# Editing a nanobody against fungal thioredoxin-1

The target, thioredoxin-1: MVKQVSDSSEFKSIVCQDKLVVVDFFATWCGPCKAIAPKFEQFSNTYSDATFIKVDVDQLSEIAAEAGVHAMPSFFLYKNGEKIEEIVGANPAKLEASIKANL

The starting binder, a 124-residue nanobody: QVQLQESGGGLVQAGGSLRLSCAASGRTSSLLIMGWFRQAPGKEREFVAAVGLSTGITYYADSVKGRFTISRDNAKNTVFLQMNSLKPEDTAVYYCAGTTTKSDADSPSEYKYWGKGTQVTVSS

The two are predicted to dock like this:
């Protein structure tokens, strides 16, 4: 399941885990963000050893800026509070490969 | 009421570059998203790119990704479209658009404000 993060302290708490955290940075006005969302949900069920969250860049704009989000959609992978990978754009094959590589 | 005015269109050879500008005036504080659409003869208006005005975060149609860059200058209420590596199929009238809602930015029906358009012609 994919949890939408509600505030910055929640985001920081989640990404500091020592397991893989996969973050979907999205906007409600972004068509490809909506189109890839079912695939991201599917990955959250398939790769249950990782934590999957999503962030609305307009609601949590400070977090999106601090993370370095510039284009939609963006998928950032975290371990132990560090961003270890960025996947920019709606490329589910590349995203899946990156998730597998960093479990 | 918001008025949008495009500039920067013209004739360019394939592989060349153009930079379009869209100046917004009037009650611009209500705008949330601005974008670019294009329309070739006999075709429907096609989404090109959009930018969220508060965050500067962008979104592109697949056909232009990697070649076009949308940007904003909030101090001047202006949005730009840098078009590189232009192809003959990019030939169209380019329209600037703005919306006051956070609806789908790639849908023309979601945009309330439109410019008159600027012609871009890419010769082979």
């Amino acid at each position: 399941m994919v949890k939408q993060v509600s505030d910055s302290s929640e985001f920081k708490s989640i990404v500091c885990q020592d397991k893989l955290v996969v973050v979907d940075f999205f906007a409600t006005w972004c068509g490809p963000c909506k189109a890839i969302a079912p695939k991201f949900e599917q990955f959250s069920n398939t790769y249950s050893d990782a934590t999957f969250i999503k962030v609305d860049v307009d609601q949590l704009s400070e977090i999106a800026a601090e993370a370095g989000v510039h284009a939609m959609p963006s998928f950032f992978l975290y371990k132990n509070g560090e961003k270890i990978e960025e996947i920019v754009g709606a490329n589910p094959a590349k995203l899946e490969a990156s998730i597998k590589a960093n479990l | 009421q918001v008025q949008l005015q495009e500039s920067g269109g013209g004739l360019v050879q394939a592989g060349g570059s153009l930079r379009l500008s869209c100046a917004a005036s009037g009650r611009t504080s209500s705008l949330l998203i601005m974008g670019w659409f294009r329309q070739a003869p006999g075709k429907e208006r096609e989404f090109v790119a959009a930018v969220g005005l508060s965050t500067g975060i962008t979104y592109y149609a697949d056909s232009v990704k990697g070649r076009f860059t949308i940007s904003r200058d909030n101090a001047k209420n202006t949005v730009f479209l840098q078009m590189n590596s232009l192809k003959p199929e990019d030939t169209a009238v380019y329209y600037c658009a703005g919306t006051t809602t956070k609806s789908d930015a790639d849908s023309p029906s979601e945009y309330k404000y439109w410019g008159k358009g600027t012609q871009v012609t890419v010769s082979s």

Residues are numbered sequentially along each chain, not by an antibody scheme. Nothing here is measured: all structures and binding effects are computational predictions.

The site spans target residues T28 to K34, V57 and D58, and V69 to M72, along with S61 and A64. At the start, binder I33 in CDR1 rests against target W29. In CDR2, binder I57 and T58 meet the target stretch around A71, while binder Y59 covers target W29, C30 and P32. In CDR3, binder K102 and D104 form salt bridges with target D58 and K34 respectively, and binder A105 packs and hydrogen-bonds with target W29.

## Round 1

Problem: Is predicted binding to the target enhanced by K102→R with S103→N?

Solution: Yes, enhanced, and both edits enter the running best. Binder R102 keeps lysine's packing and salt bridge with target D58, and adds packing against target W29 and a backbone hydrogen bond to target T28. Arginine's flat, charged tip plausibly suits an acid beside an aromatic ring. Binder N103, like serine, only grazes target W29, but this round cannot separate the two edits.

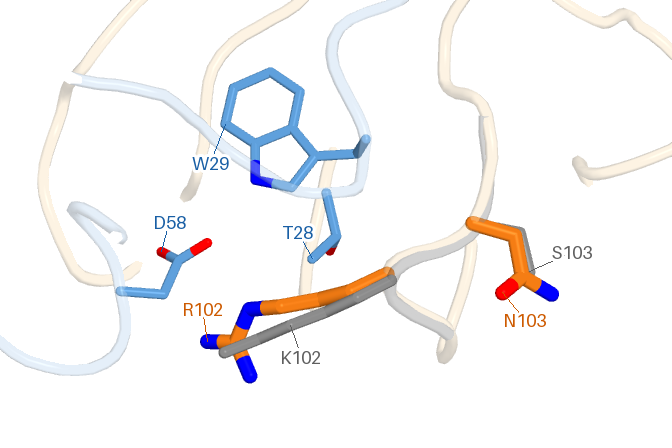
K102→R and S103→N with target T28, W29 and D58, showing old side chains in gray, new ones in orange and target residues in blue. Only one of the repeated predictions is pictured each time, with dashes for its possible hydrogen bonds; the discussion ignores those that don't recur across predictions.

## Round 2

Problem: Suppose you are deciding whether to order the Y59→A variant. Is it predicted to bind better or worse than the running best?

Solution: Much worse; predicted binding drops sharply. Binder Y59 lies across target W29, C30 and P32 and hydrogen-bonds to the backbone of target G31. The alanine variant cannot be placed reliably, probably because a methyl group leaves this largely nonpolar patch uncovered.

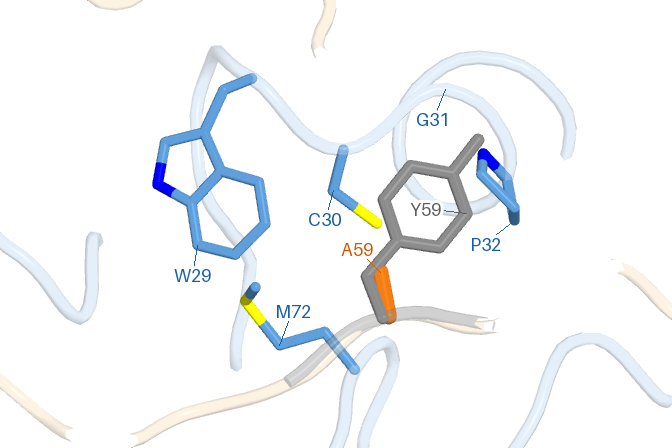
Y59→A with target W29, C30, G31, P32 and M72.

## Round 3

Problem: Would V51→I with D106→A be expected to bind better or worse than the running best?

Solution: Better, by prediction, and both edits carry forward. Binder position 51 skims target W29 before and after. Binder D106 lightly touches target W29, G31 and P32, whereas alanine makes no lasting contact. The salt bridge from binder D104 to target K34 also disappears. Removing a charge beside a nonpolar patch may help, but no new contact explains the gain.

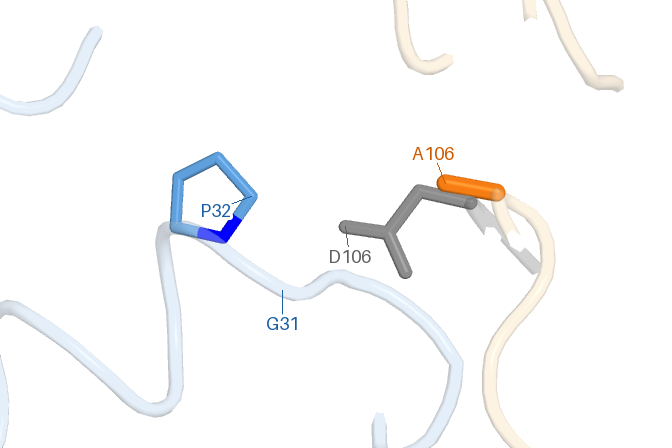
D106→A with target G31 and P32.

## Round 4

Problem: Could you say whether T101→S with R102→K tends to improve or spoil predicted binding?

Solution: It tends to spoil it badly, and no dependable bound arrangement emerges. In the running best, binder T101 has no persistent target contact, while binder R102 engages target T28, W29 and D58. That makes the arginine a natural suspect, although threonine could be supporting the loop's shape.

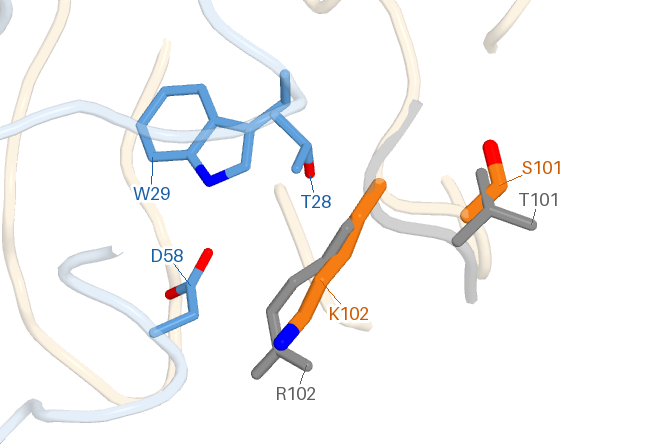
T101→S and R102→K with target T28, W29 and D58.

## Round 5

Problem: Evaluate T58→V: better binder, worse binder, or equivalent?

Solution: A better binder, as computed, and the new running best. Binder position 58 keeps its backbone hydrogen bonds with the backbones of target H70 and M72. It gives up a further hydrogen bond to target H70 and gains packing on target A71. Valine has a methyl where threonine has a hydroxyl, which likely suits that nonpolar neighbour. Elsewhere, binder N103 gains a backbone-to-backbone hydrogen bond with target W29.

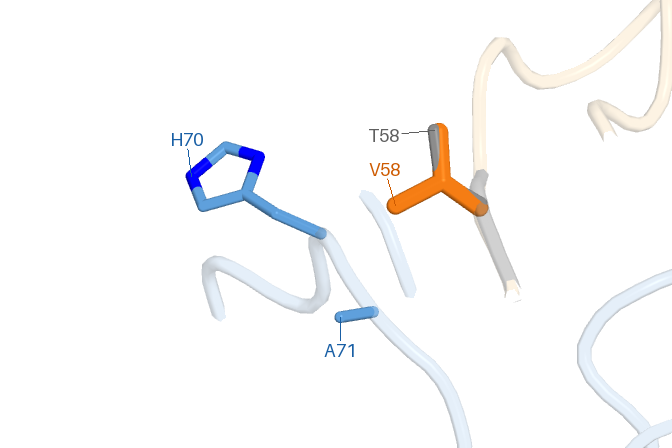
T58→V with target H70 and A71.

## Round 6

Problem: Is modelled binding preserved, improved, or reduced following G52→L and Y59→L?

Solution: Greatly reduced, so neither edit stays. Binder L52 packs against target W29, which glycine hardly reaches, and binder I57 now meets it too. Binder L59 retains tyrosine's contacts with target W29, C30 and P32, but binder R102 loses its hydrogen bond to target T28. Added bulk may shift the fit, or leucine may substitute poorly for a flat ring.

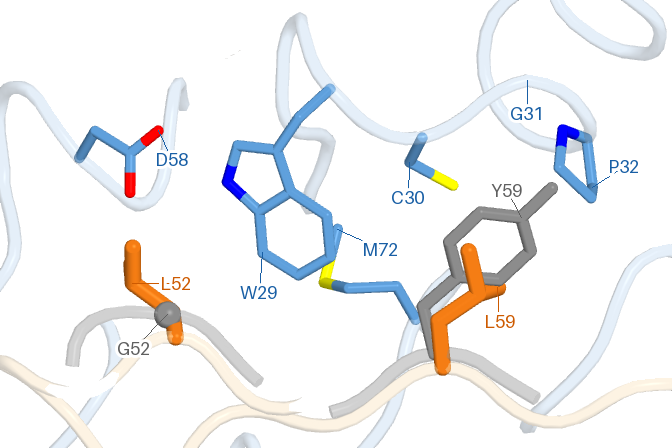
G52→L and Y59→L with target W29, C30, G31, P32, D58 and M72.

## Round 7

Problem: Is predicted binding enhanced by I57→T with D104→V?

Solution: No, it is strongly diminished, and the variant has no trustworthy placement. In the running best, binder I57 nestles among target V57, V69, A71 and M72, while binder D104 only brushes target W29. A smaller, polar threonine probably suits that hydrophobic cluster poorly, though the edit at 104 may contribute.

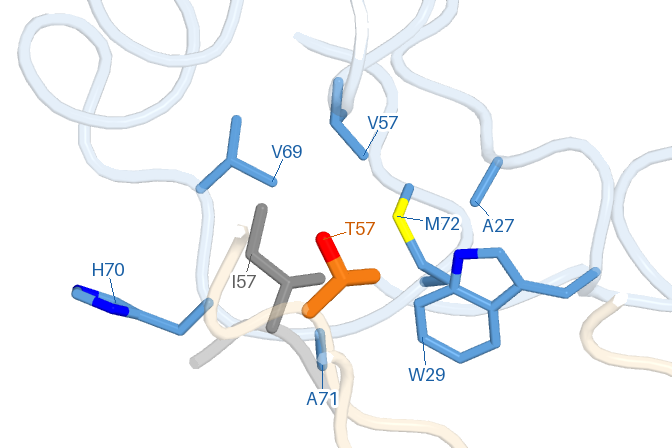
I57→T laid onto the earlier design's pose, with target residues including V57, V69, A71 and M72.

## Round 8

Problem: You are weighing an order for R102→K with N103→S. Should you expect it to bind better or worse than the running best?

Solution: Far worse; expected binding falls steeply on undoing round 1. Binder K102 still touches target D58 but loses the salt bridge, the packing on target W29 and the hydrogen bond to target T28. Binder S103 lacks asparagine's backbone bond with target W29. Together, the edits appear to loosen CDR3's hold.

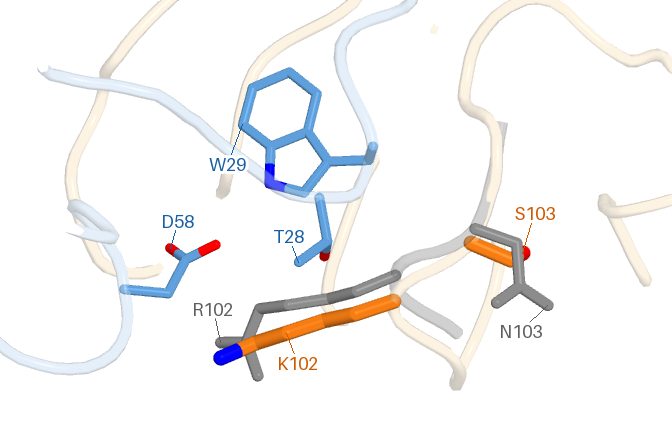
R102→K and N103→S with target T28, W29 and D58.

## Round 9

Problem: Would the I51→P variant bind better or worse than the running best?

Solution: Far worse, by prediction, with no convincing bound position. Binder I51 scarcely meets target W29, so lost contact is an unlikely cause. Proline lacks a backbone NH and restricts backbone angles, which may distort the strand leading into CDR2's contact residues.

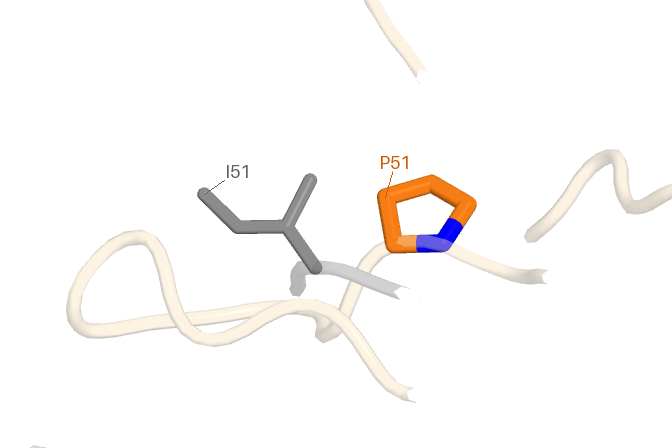
I51→P, with no target residue close enough to draw.

## Round 10

Problem: Can you tell whether N103→T tends to improve or spoil computed binding?

Solution: It tends to spoil it severely. Binder N103 makes a backbone hydrogen bond with target W29, whereas threonine merely brushes target T28 and W29. Threonine branches close to the backbone and may favor a different loop shape. A side chain can thus matter even where the backbone makes the contact.

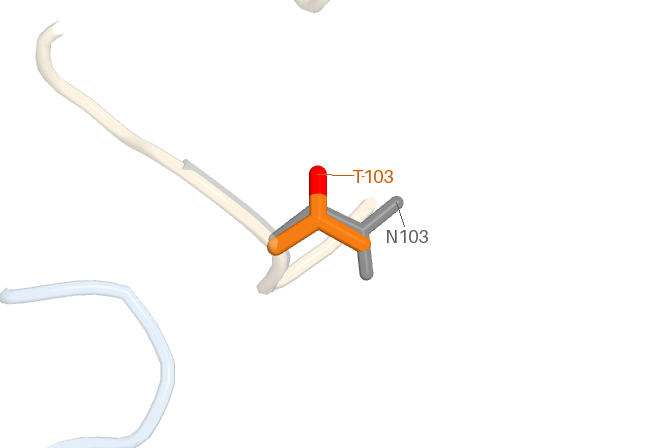
N103→T, with no target residue near enough to show.

## Round 11

Problem: Evaluate I33→L with G56→L: better binder, worse binder, or equivalent?

Solution: A much worse binder, as modelled. Local contacts do not explain it: binder position 33 still packs against target W29, and binder position 56 still grazes target H70. Farther away, binder N103 loses its backbone bond with target W29. Either altered branching or the loss of glycine's flexibility might change how the nanobody sits.

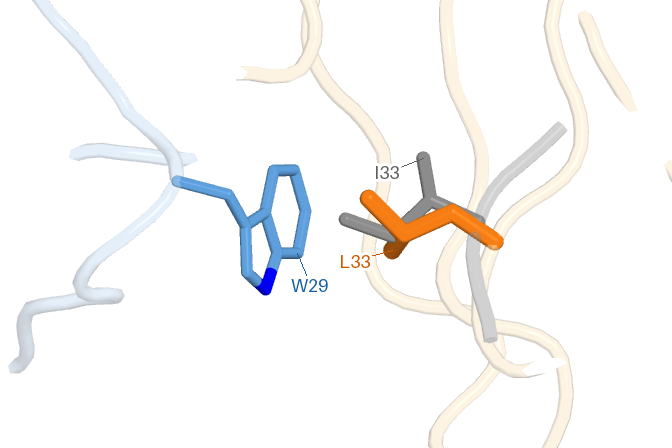
I33→L with target W29.

## Round 12

Problem: Is predicted binding preserved, improved, or reduced following L32→D and N103→S?

Solution: Reduced, by a wide margin. Binder position 32 makes no regular target contact as either residue. Serine at binder position 103 again replaces the backbone bond to target W29 with a glancing touch. This fits a role for asparagine in shaping CDR3, but the new charge in CDR1 may also cost something.

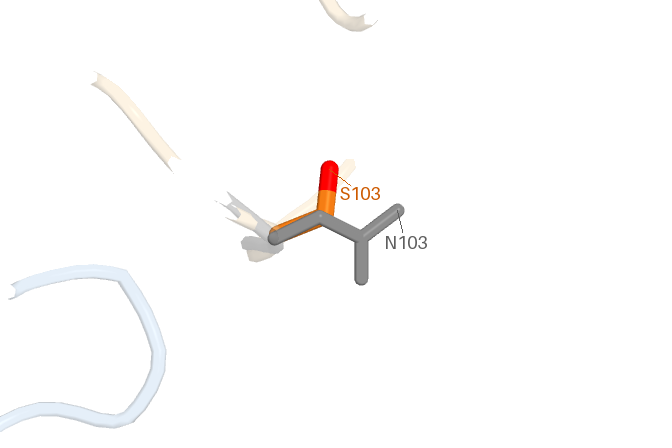
N103→S, with no target residue within drawing range.

## Round 13

Problem: Is computed binding enhanced by I51→V?

Solution: No, it is essentially unaltered, and the running best keeps I51. Both residues are branched and hydrophobic, and both only skim target W29. Since reversing this edit changes so little, D106→A is the likelier source of the gain in round 3.

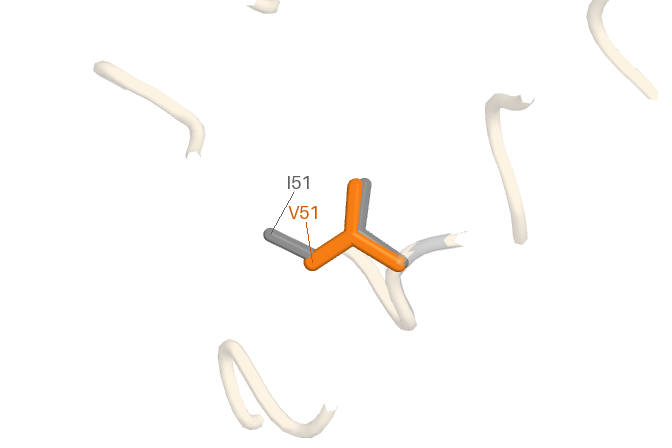
I51→V, with no target residue close enough to appear.

## Round 14

Problem: Imagine ordering G52→W with A105→F. Is it predicted to bind better or worse than the running best?

Solution: Much worse; predicted binding drops heavily, and no reliable complex results. In the running best, binder G52 just reaches target W29, while binder A105 packs against it and shares a backbone hydrogen bond with it. Two large rings probably overcrowd this space, though neither is tested alone.

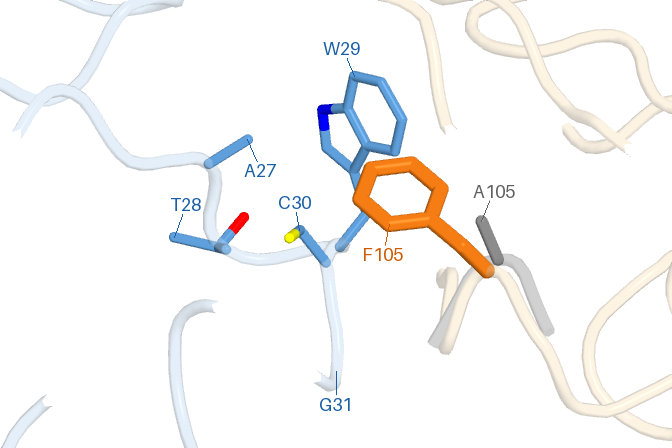
A105→F laid onto the earlier design's pose, with target A27, T28, W29, C30 and G31.

## Round 15

Problem: Would R102→K alone bind better or worse than the running best?

Solution: Far worse, as computed. Lysine keeps the same kinds of contact with target T28, W29 and D58, so these do not explain the drop. Binder N103, however, trades its backbone bond with target W29 for one to target K34. In this setting, arginine may help position the neighbouring backbone.

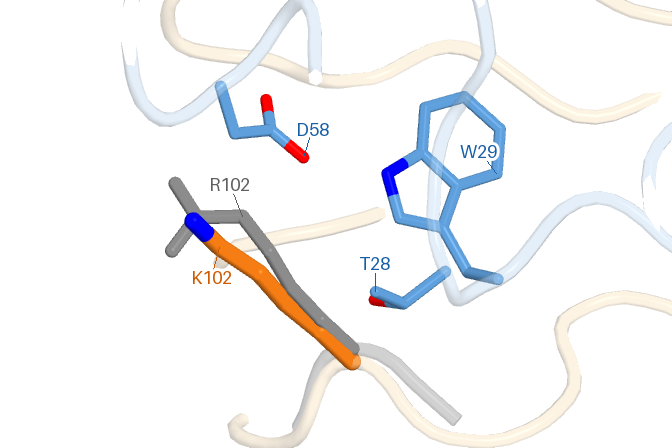
R102→K with target T28, W29 and D58.

## Round 16

Problem: Could you say whether A50→P with R102→K tends to improve or spoil predicted binding?

Solution: It seems to do neither, so the running best stands. Binder K102 keeps the packing on target W29 and the salt bridge, but loses packing on target D58 and the bond to target T28. Binder N103 again switches from target W29 to K34.

Meanwhile, binder P50 packs against target W29, which alanine only grazes, and binder Y59 gains a hydrogen bond to that residue's backbone and contact with target M72. Only A50→P separates this variant from round 15, so proline appears to offset lysine's cost, perhaps through these added contacts.

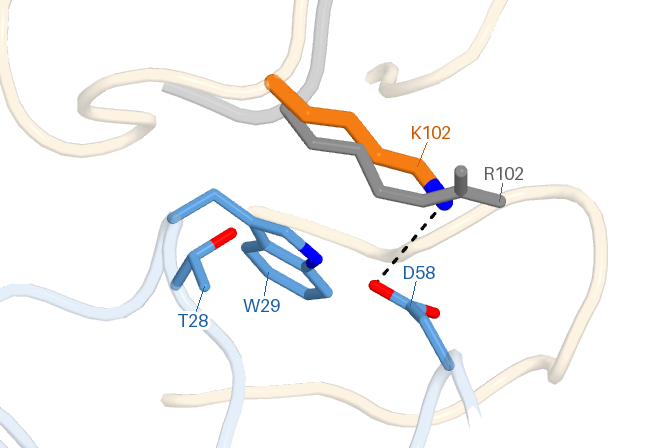
R102→K beside target T28, W29 and D58.

## The overall best design

The best design comes from round 5 and carries V51→I, T58→V, K102→R, S103→N and D106→A. It is predicted to bind far better than the start, with moderate confidence in the modelled interface.

Its sequence: QVQLQESGGGLVQAGGSLRLSCAASGRTSSLLIMGWFRQAPGKEREFVAAIGLSTGIVYYADSVKGRFTISRDNAKNTVFLQMNSLKPEDTAVYYCAGTTTRNDAASPSEYKYWGKGTQVTVSS

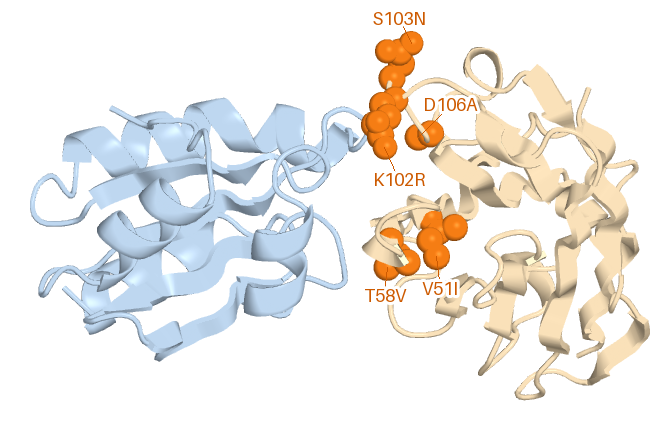
The whole final complex, with the target pale blue, the binder pale orange and side chains that differ from the start as orange spheres.

## What this target wants from a binder

The predictions favor surrounding target W29 with binder I33, Y59, R102, N103 and A105. They prefer an aromatic ring at binder position 59, arginine at 102 to reach both target W29 and D58, and asparagine at 103, apparently to support a backbone hydrogen bond. Lysine at 102 keeps pace only alongside P50, which is untested with arginine.

Around target A71, they favor hydrophobic side chains at binder positions 57 and 58, with the backbone of 58 paired to target H70 and M72. Binder position 51 accepts valine or isoleucine, and 106 probably does better as alanine than as aspartate.

The predictions argue against proline at binder position 51, alanine at 59 and threonine at 103. On the weaker evidence of paired edits, they also discourage bulk at 52, 56 and 105, a polar residue at 57 and serine at 103.